Engineer: A tyrosine sits on a strand of our target, a STAS domain-containing protein from Streptomyces. The target sequence is MEWEFGITVRRYGPAVHVTLAGELDLDSRSALDDLHAACGEGIDVLLCDMCHLTFMDVTGLHRLIDLARSADERGITFFAYN

The binder is a nanobody, numbered sequentially along its chain, and starts as QVKLEESGGGLVQAGRSLRLSCAASEHAFNADVMGWFRQAPGKERESVAVIFTSVGVMSYADSVKGRFTISRDNAKKTLYLQMNSLKPEDTAVYYCAADSGYYGSPPSWGQGTQVTVSS

Predicted starting complex, target first:
Amino acid sequence: MEWEFGITVRRYGPAVHVTLAGELDLDSRSALDDLHAACGEGIDVLLCDMCHLTFMDVTGLHRLIDLARSADERGITFFAYN
Amino acid sequence: QVKLEESGGGLVQAGRSLRLSCAASEHAFNADVMGWFRQAPGKERESVAVIFTSVGVMSYADSVKGRFTISRDNAKKTLYLQMNSLKPEDTAVYYCAADSGYYGSPPSWGQGTQVTVSS
């Protein structure tokens, strides 16, 4: 789990930078639930860096889309890249 | 080797401007995130302005929006902070930082440059 999927979250004032590593699938999807909670009040930009993501299935993709939709509903600009 | 060196600090009157420079090694300059942070006496270090280099997104602390501008010079591998309309509350040690987060390593920090704004 630790080397199969990992999340690093760093906050830069109103911006949150998230680095995803490993495999984002059914087994690891709950890690993104913690990210939803960590992106609370005072955030206006969420940047999701996928450079170290080695695999993502449709379940993982749906979780990312849910995260983006949730951010949009709260007025948070969402970027997913790499 | 990752190196960051700040310059341009000093004593200035409120309402005036100052530009900070951060000379960076090639590795530091190619980091995913570069930015300026500050720490006033007795307070925790806080983010001032950051740039997310691959997407070109810039983020500023609410207290400096509209007054401070972060920028980069690729030829000189230098990060800048233009600080306009300075206030006594901006008094702090300013640090340059580079974070190449996709390798999982901690951010690199400069040694800091003092900015003092007199009223």

Analyst: Every structure and binding outcome here is computed by a model, with nothing measured in an assay. That tyrosine is target Y12, initially surrounded by binder V33, F37, S47, V50, F52 and D99. Each mutant is built on the incumbent, the best design so far, and compared with it.

Engineer: Binder V33 lies against target Y12, D99 hydrogen-bonds to that tyrosine and salt-bridges target R10, and Y102 rests on target H52. Is binding gained or reduced with V33→R/D99→N/Y102→G?

Analyst: Reduced, the model predicts, and it cannot place the mutant reliably. Removing the charge that pairs with target R10 may contribute, but the substitutions aren't separated.

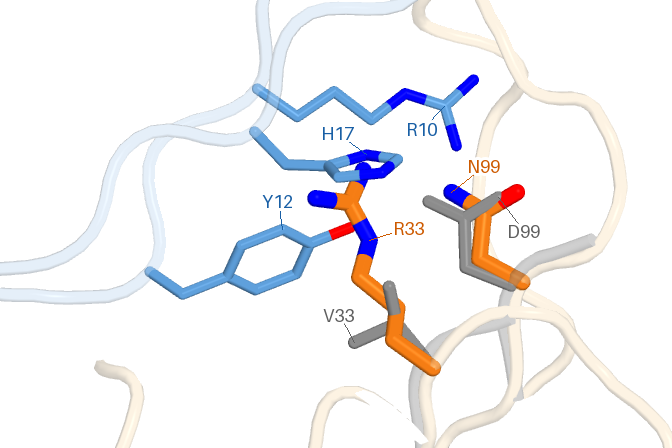
V33→R/D99→N laid onto the incumbent's pose, with old side chains gray, new ones orange, and target R10, Y12 and H17 blue. Only one of the repeated predictions is pictured each time, with dashes for its possible hydrogen bonds; the text follows the consensus of the predictions, so the two can differ.

Engineer: Binder V50 contacts target Y12, and P106 grazes target R10. Is the effect of V50→G/P106→Q on affinity positive, negative, or null?

Analyst: Negative in the prediction, with no dependable pose. Glycine may leave a gap beside the tyrosine, and losing proline may loosen CDR3.

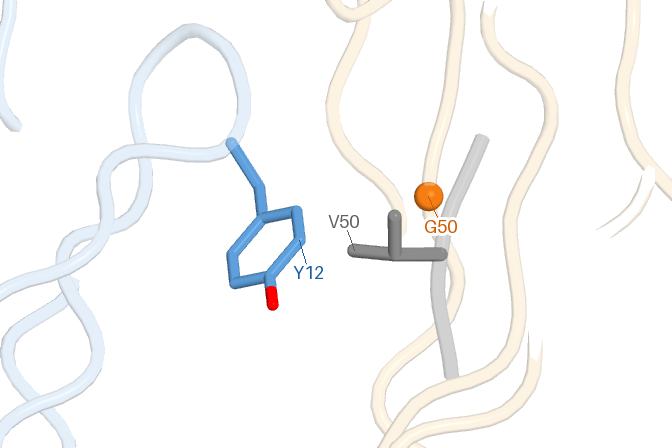
V50→G beside target Y12.

Engineer: In CDR2, F52 nestles among target Y12, A15, H17 and L47, while S59 brushes target Y12, P14 and A15. Does F52→K/S59→V/Y102→S, which also removes the ring on target H52, sacrifice binding strength?

Analyst: Yes, predicted strength is sacrificed, and the placement is uncertain. A charged lysine plausibly suits that largely nonpolar patch poorly.

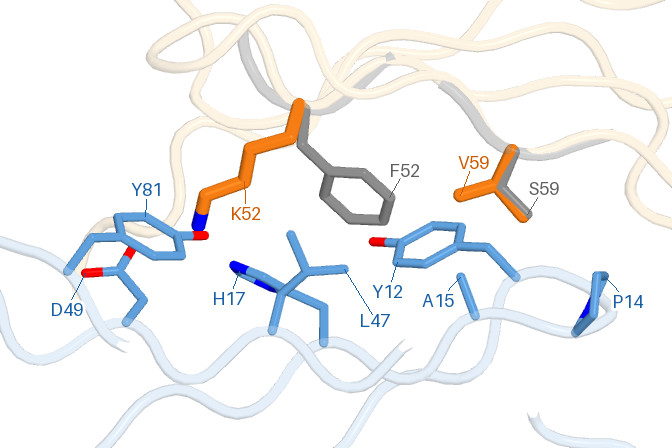
F52→K/S59→V on the incumbent's pose, near target Y12, P14, A15, H17 and L47.

Engineer: Take the same binder rings, F52 on that patch and Y102 on target H52. If the incumbent acquires F52→Y/Y102→L, which direction would binding move?

Analyst: Downward, the model expects, with no clear docking. The patch may lack room for an added hydroxyl, though the leucine could equally be responsible.

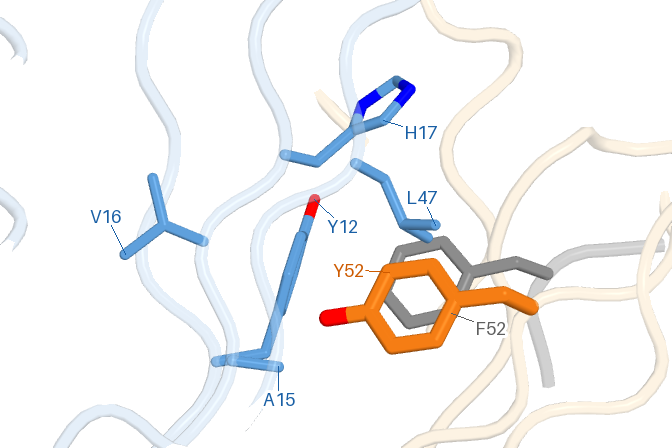
F52→Y among target Y12, A15, H17 and L47.

Engineer: Binder M58 has no steady partner, Y102 meets target H52, and P107 leans on target R10. Is binding gained or reduced with M58→A/Y102→L/P107→A?

Analyst: Reduced, as modelled, again without a trustworthy pose. This mutant shares Y102→L with the previous one, which casts suspicion on leucine without isolating it.

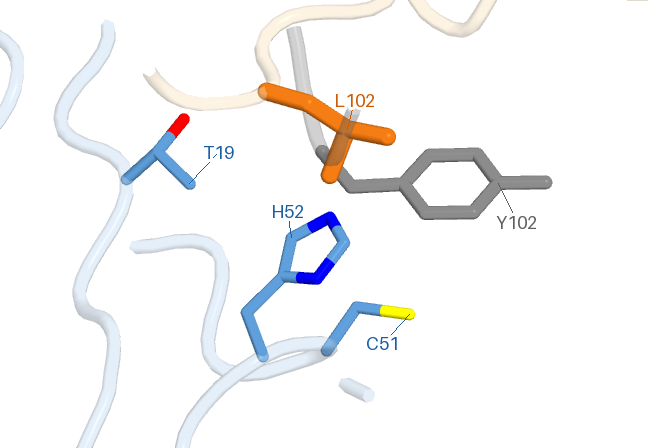
Y102→L on the incumbent's pose, near target T19, C51 and H52.

Engineer: Binder V33, Y102 and P107 touch target Y12, H52 and R10 respectively. Is the effect of V33→Q/Y102→G/P107→A positive, negative, or null?

Analyst: Roughly null for predicted affinity, so the starting design stays. Q33 hydrogen-bonds to target Y12 and H17 and lies against the latter. G102 skims target T8 and R10, and A107 has no lasting contact. The new bonds may offset the lost packing.

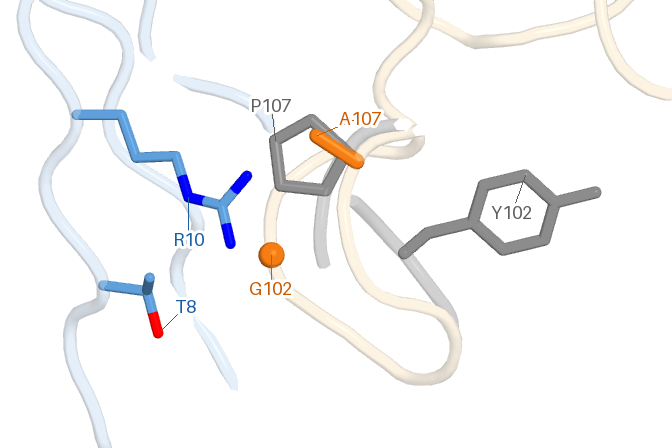
Y102→G/P107→A near target T8 and R10, with the old binder laid onto the new pose.

Engineer: In CDR3, D99 bonds to target R10 and Y12, Y103 grazes target H52, and S105 has a backbone hydrogen bond with target R10. Does D99→E/Y103→R/S105→F sacrifice binding strength?

Analyst: No, predicted strength improves, and this becomes the incumbent. E99 keeps the salt bridge and hydrogen bond, while R103 and F105 find no steady partner. Glutamate's longer reach might help, but the contacts don't explain the gain.

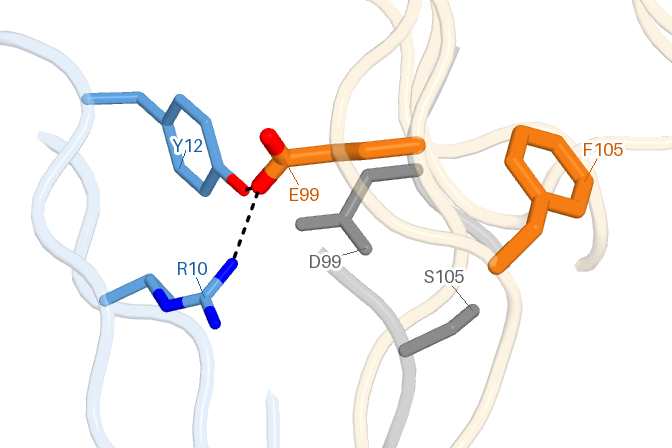
D99→E/S105→F beside target R10 and Y12.

Engineer: Binder S59 only brushes target Y12, P14 and A15, and P106 now lacks a steady contact. With S59→A/P106→F, which direction would binding move?

Analyst: Upward, by prediction, and both substitutions carry forward. The pose shifts: A59 fits against target P14, A15, D44 and V45, and F106 against target Y12. Binder V50 moves from that tyrosine to target P14, and binder F37 leaves it too. Target D44 gains a backbone hydrogen bond with binder Y60 and packing from K65, while binder D32 no longer sits near the like-charged target D49. A small nonpolar residue and a new ring probably seat the binder better, though neither earns sole credit.

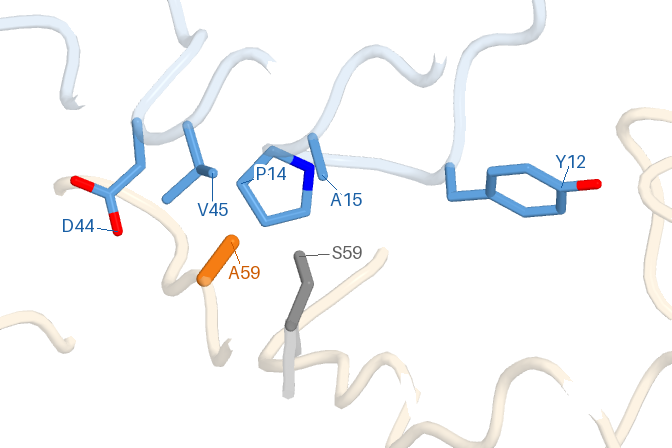
S59→A among target Y12, P14, A15, D44 and V45.

Engineer: Binder V57 rests on target L47 and F79, and G104 has a backbone hydrogen bond with target Y12. Is binding gained or reduced with V57→I/G104→Y?

Analyst: Reduced, in the model. I57 keeps the same partners, while Y104 lies against target R10 without glycine's bond. The loop may need glycine's flexibility to make it.

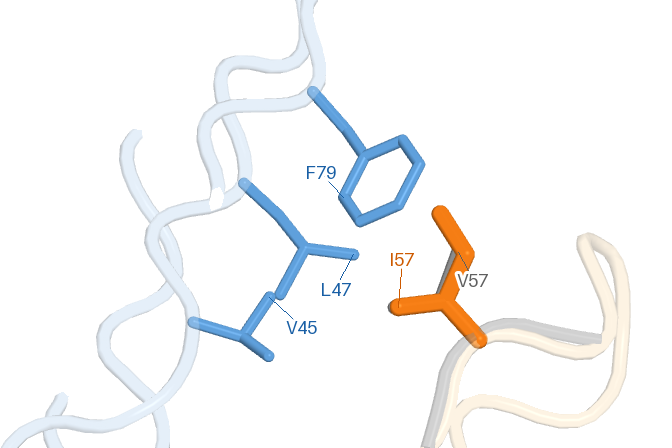
V57→I near target V45, L47 and F79.

Engineer: Binder M58 lightly touches target D44 and V45, as F105 does target Y12. Is the effect of M58→A/F105→V positive, negative, or null?

Analyst: Positive for computed affinity, giving a new incumbent. Both replacements keep those faint contacts, and binder V55 gains packing against target F79. Trimming peripheral bulk may let CDR2 settle, though the local contacts explain little.

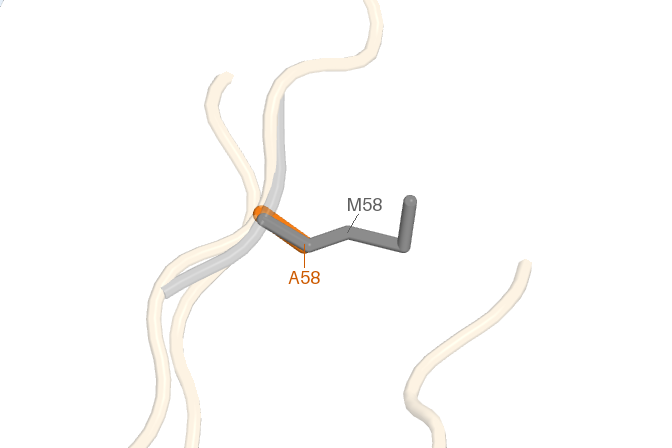
M58→A, with no target residue close enough to draw.

Engineer: Binder A59 fits against target P14, A15, D44 and V45, and R103 now has a backbone hydrogen bond with target Y12. Does A59→P/R103→K sacrifice binding strength?

Analyst: Yes, a great deal of predicted strength. The pose shifts, P59 retains only target A15, and K103 has no stable contact. Binder V50, F52 and V55 lose target P14, A15 and F79 respectively, although Y102 regains target H52. Proline may distort the closely fitted CDR2 backbone.

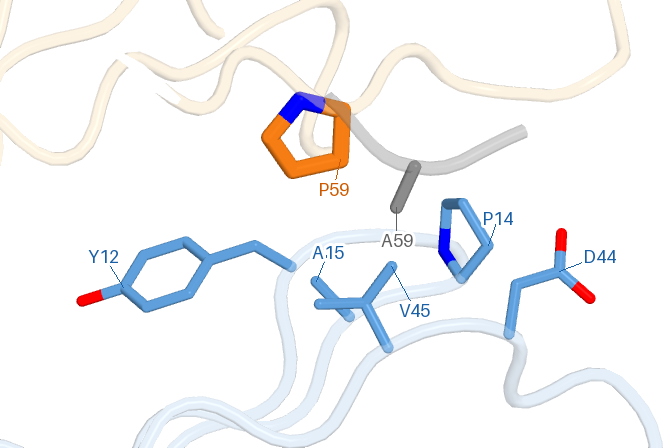
A59→P among target Y12, P14, A15, D44 and V45.

Engineer: Binder F52 covers target Y12, A15, H17 and L47. The incumbent's Y102 now lies against target Y12 and H17, with a backbone hydrogen bond to target R10. Where would F52→T/Y102→F move binding?

Analyst: Sharply downward, the model expects, with no reliable pose. Threonine is probably too small to replace the ring, whereas position 102 loses only a hydroxyl.

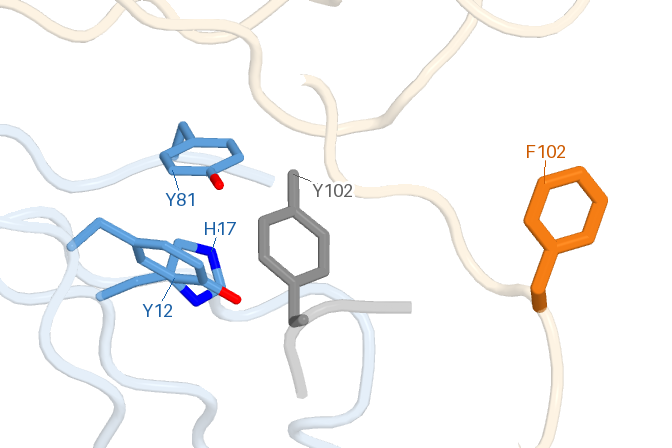
Y102→F on the incumbent's pose, near target Y12, H17 and Y81.

Engineer: Binder V57 contacts target L47 and F79, while E99 presses against target Y12 and hydrogen-bonds to it. Is binding gained or reduced with V57→P/E99→D?

Analyst: Greatly reduced, as predicted. P57 keeps target F79 but trades L47 for V45, and D99 preserves glutamate's contacts. Proline's backbone constraint is a plausible cause, though the shorter acid may contribute.

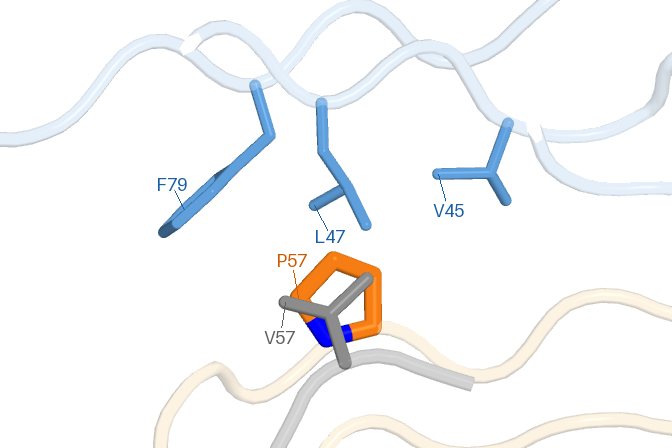
V57→P near target V45, L47 and F79.

Engineer: Binder Y102 engages target R10, Y12 and H17, and R103 has its backbone bond with target Y12. Is the effect of Y102→F/R103→H positive, negative, or null?

Analyst: About null for modelled affinity, so the incumbent stays. F102 and H103 reproduce those contacts, suggesting that the hydroxyl and the arginine side chain are dispensable. That also points to F52→T as the problem when it accompanies Y102→F.

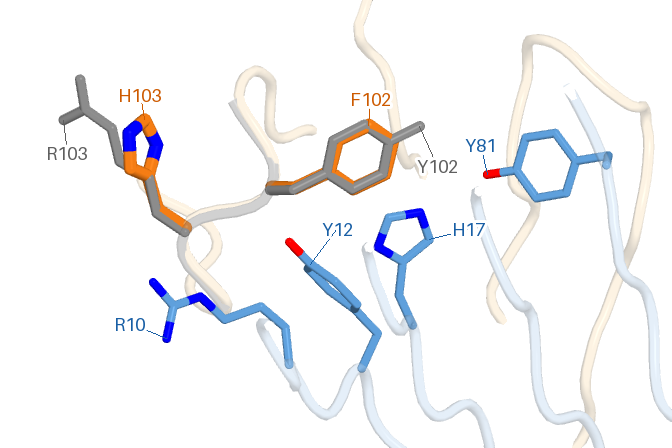
Y102→F/R103→H near target R10, Y12, H17 and Y81.

Engineer: Binder V55 sits on target F79 and Y81, and Y102's ring on target Y12 and H17. Does V55→I/Y102→S sacrifice binding strength?

Analyst: Yes, computed strength falls. I55 touches target L47 and Y81. S102 keeps the backbone bond to target R10 but loses the packing, and binder R103 and G104 lose their bonds to target Y12. In this pose the ring may brace CDR3, though isoleucine's share is unknown.

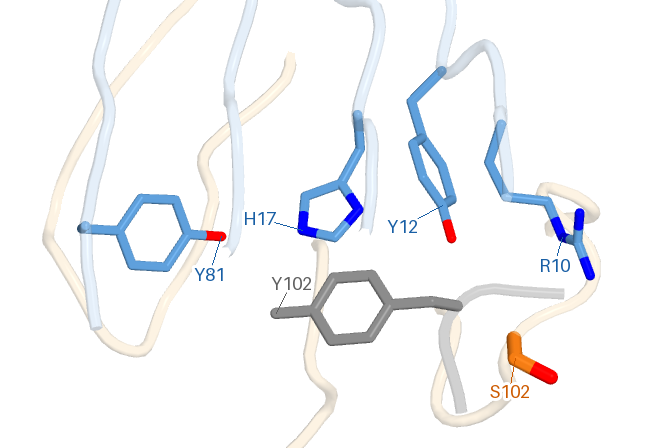
Y102→S near target R10, Y12, H17 and Y81.

Engineer: Binder F52 spans target Y12, A15, H17 and L47, while G104 bonds to that tyrosine and F106 leans on it. Which direction would binding move with F52→L/G104→D/F106→G?

Analyst: Far downward, by prediction, with no convincing placement. Removing two rings and a flexible glycine probably dismantles the enclosure around target Y12.

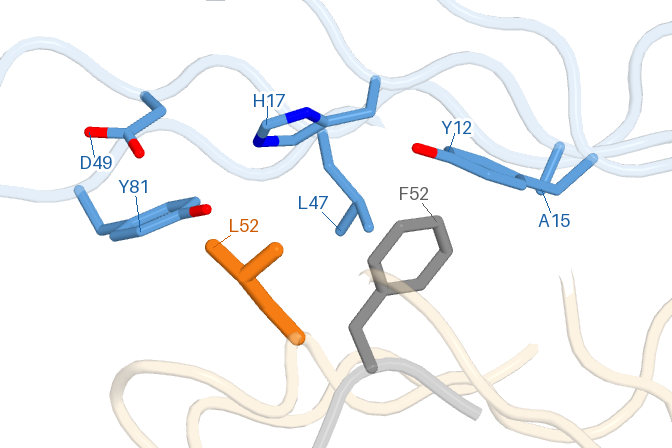
F52→L among target Y12, A15, H17 and L47.

Engineer: Which design comes out best overall?

Analyst: The one carrying M58→A/S59→A/D99→E/Y103→R/S105→V/P106→F. It is predicted to bind far better than the start, with moderate confidence in its interface. Its sequence is QVKLEESGGGLVQAGRSLRLSCAASEHAFNADVMGWFRQAPGKERESVAVIFTSVGVAAYADSVKGRFTISRDNAKKTLYLQMNSLKPEDTAVYYCAAESGYRGVFPSWGQGTQVTVSS

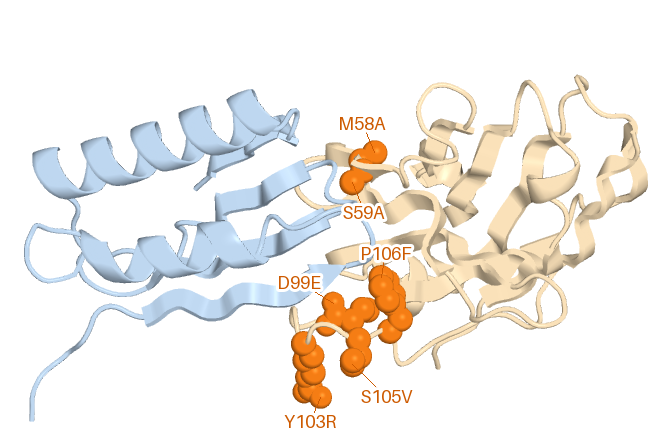
The whole final complex, with the target pale blue, the binder pale orange, and side chains that differ from the start as orange spheres.

Engineer: What does this target want from a binder?

Analyst: The predictions favor enclosing target Y12 with aromatic rings at binder 52, 102 and 106, supported by V33, a hydrogen bond from E99, and backbone bonds at 103 and 104. Every mutant replacing F52 fares worse, while 102 accepts tyrosine or phenylalanine.

They also favor compact nonpolar side chains in CDR2: V50 on target P14, V55 and V57 across target L47, F79 and Y81, and A59 against target P14, A15, D44 and V45. Binder Y60 adds a backbone bond to target D44, and K65 a salt bridge. Small residues suffice at binder 58 and 105.

They disfavor proline at binder 57 or 59, replacing G104, and stripping the rings around target Y12. Because the substitutions come in groups, each preference at a single position remains an inference.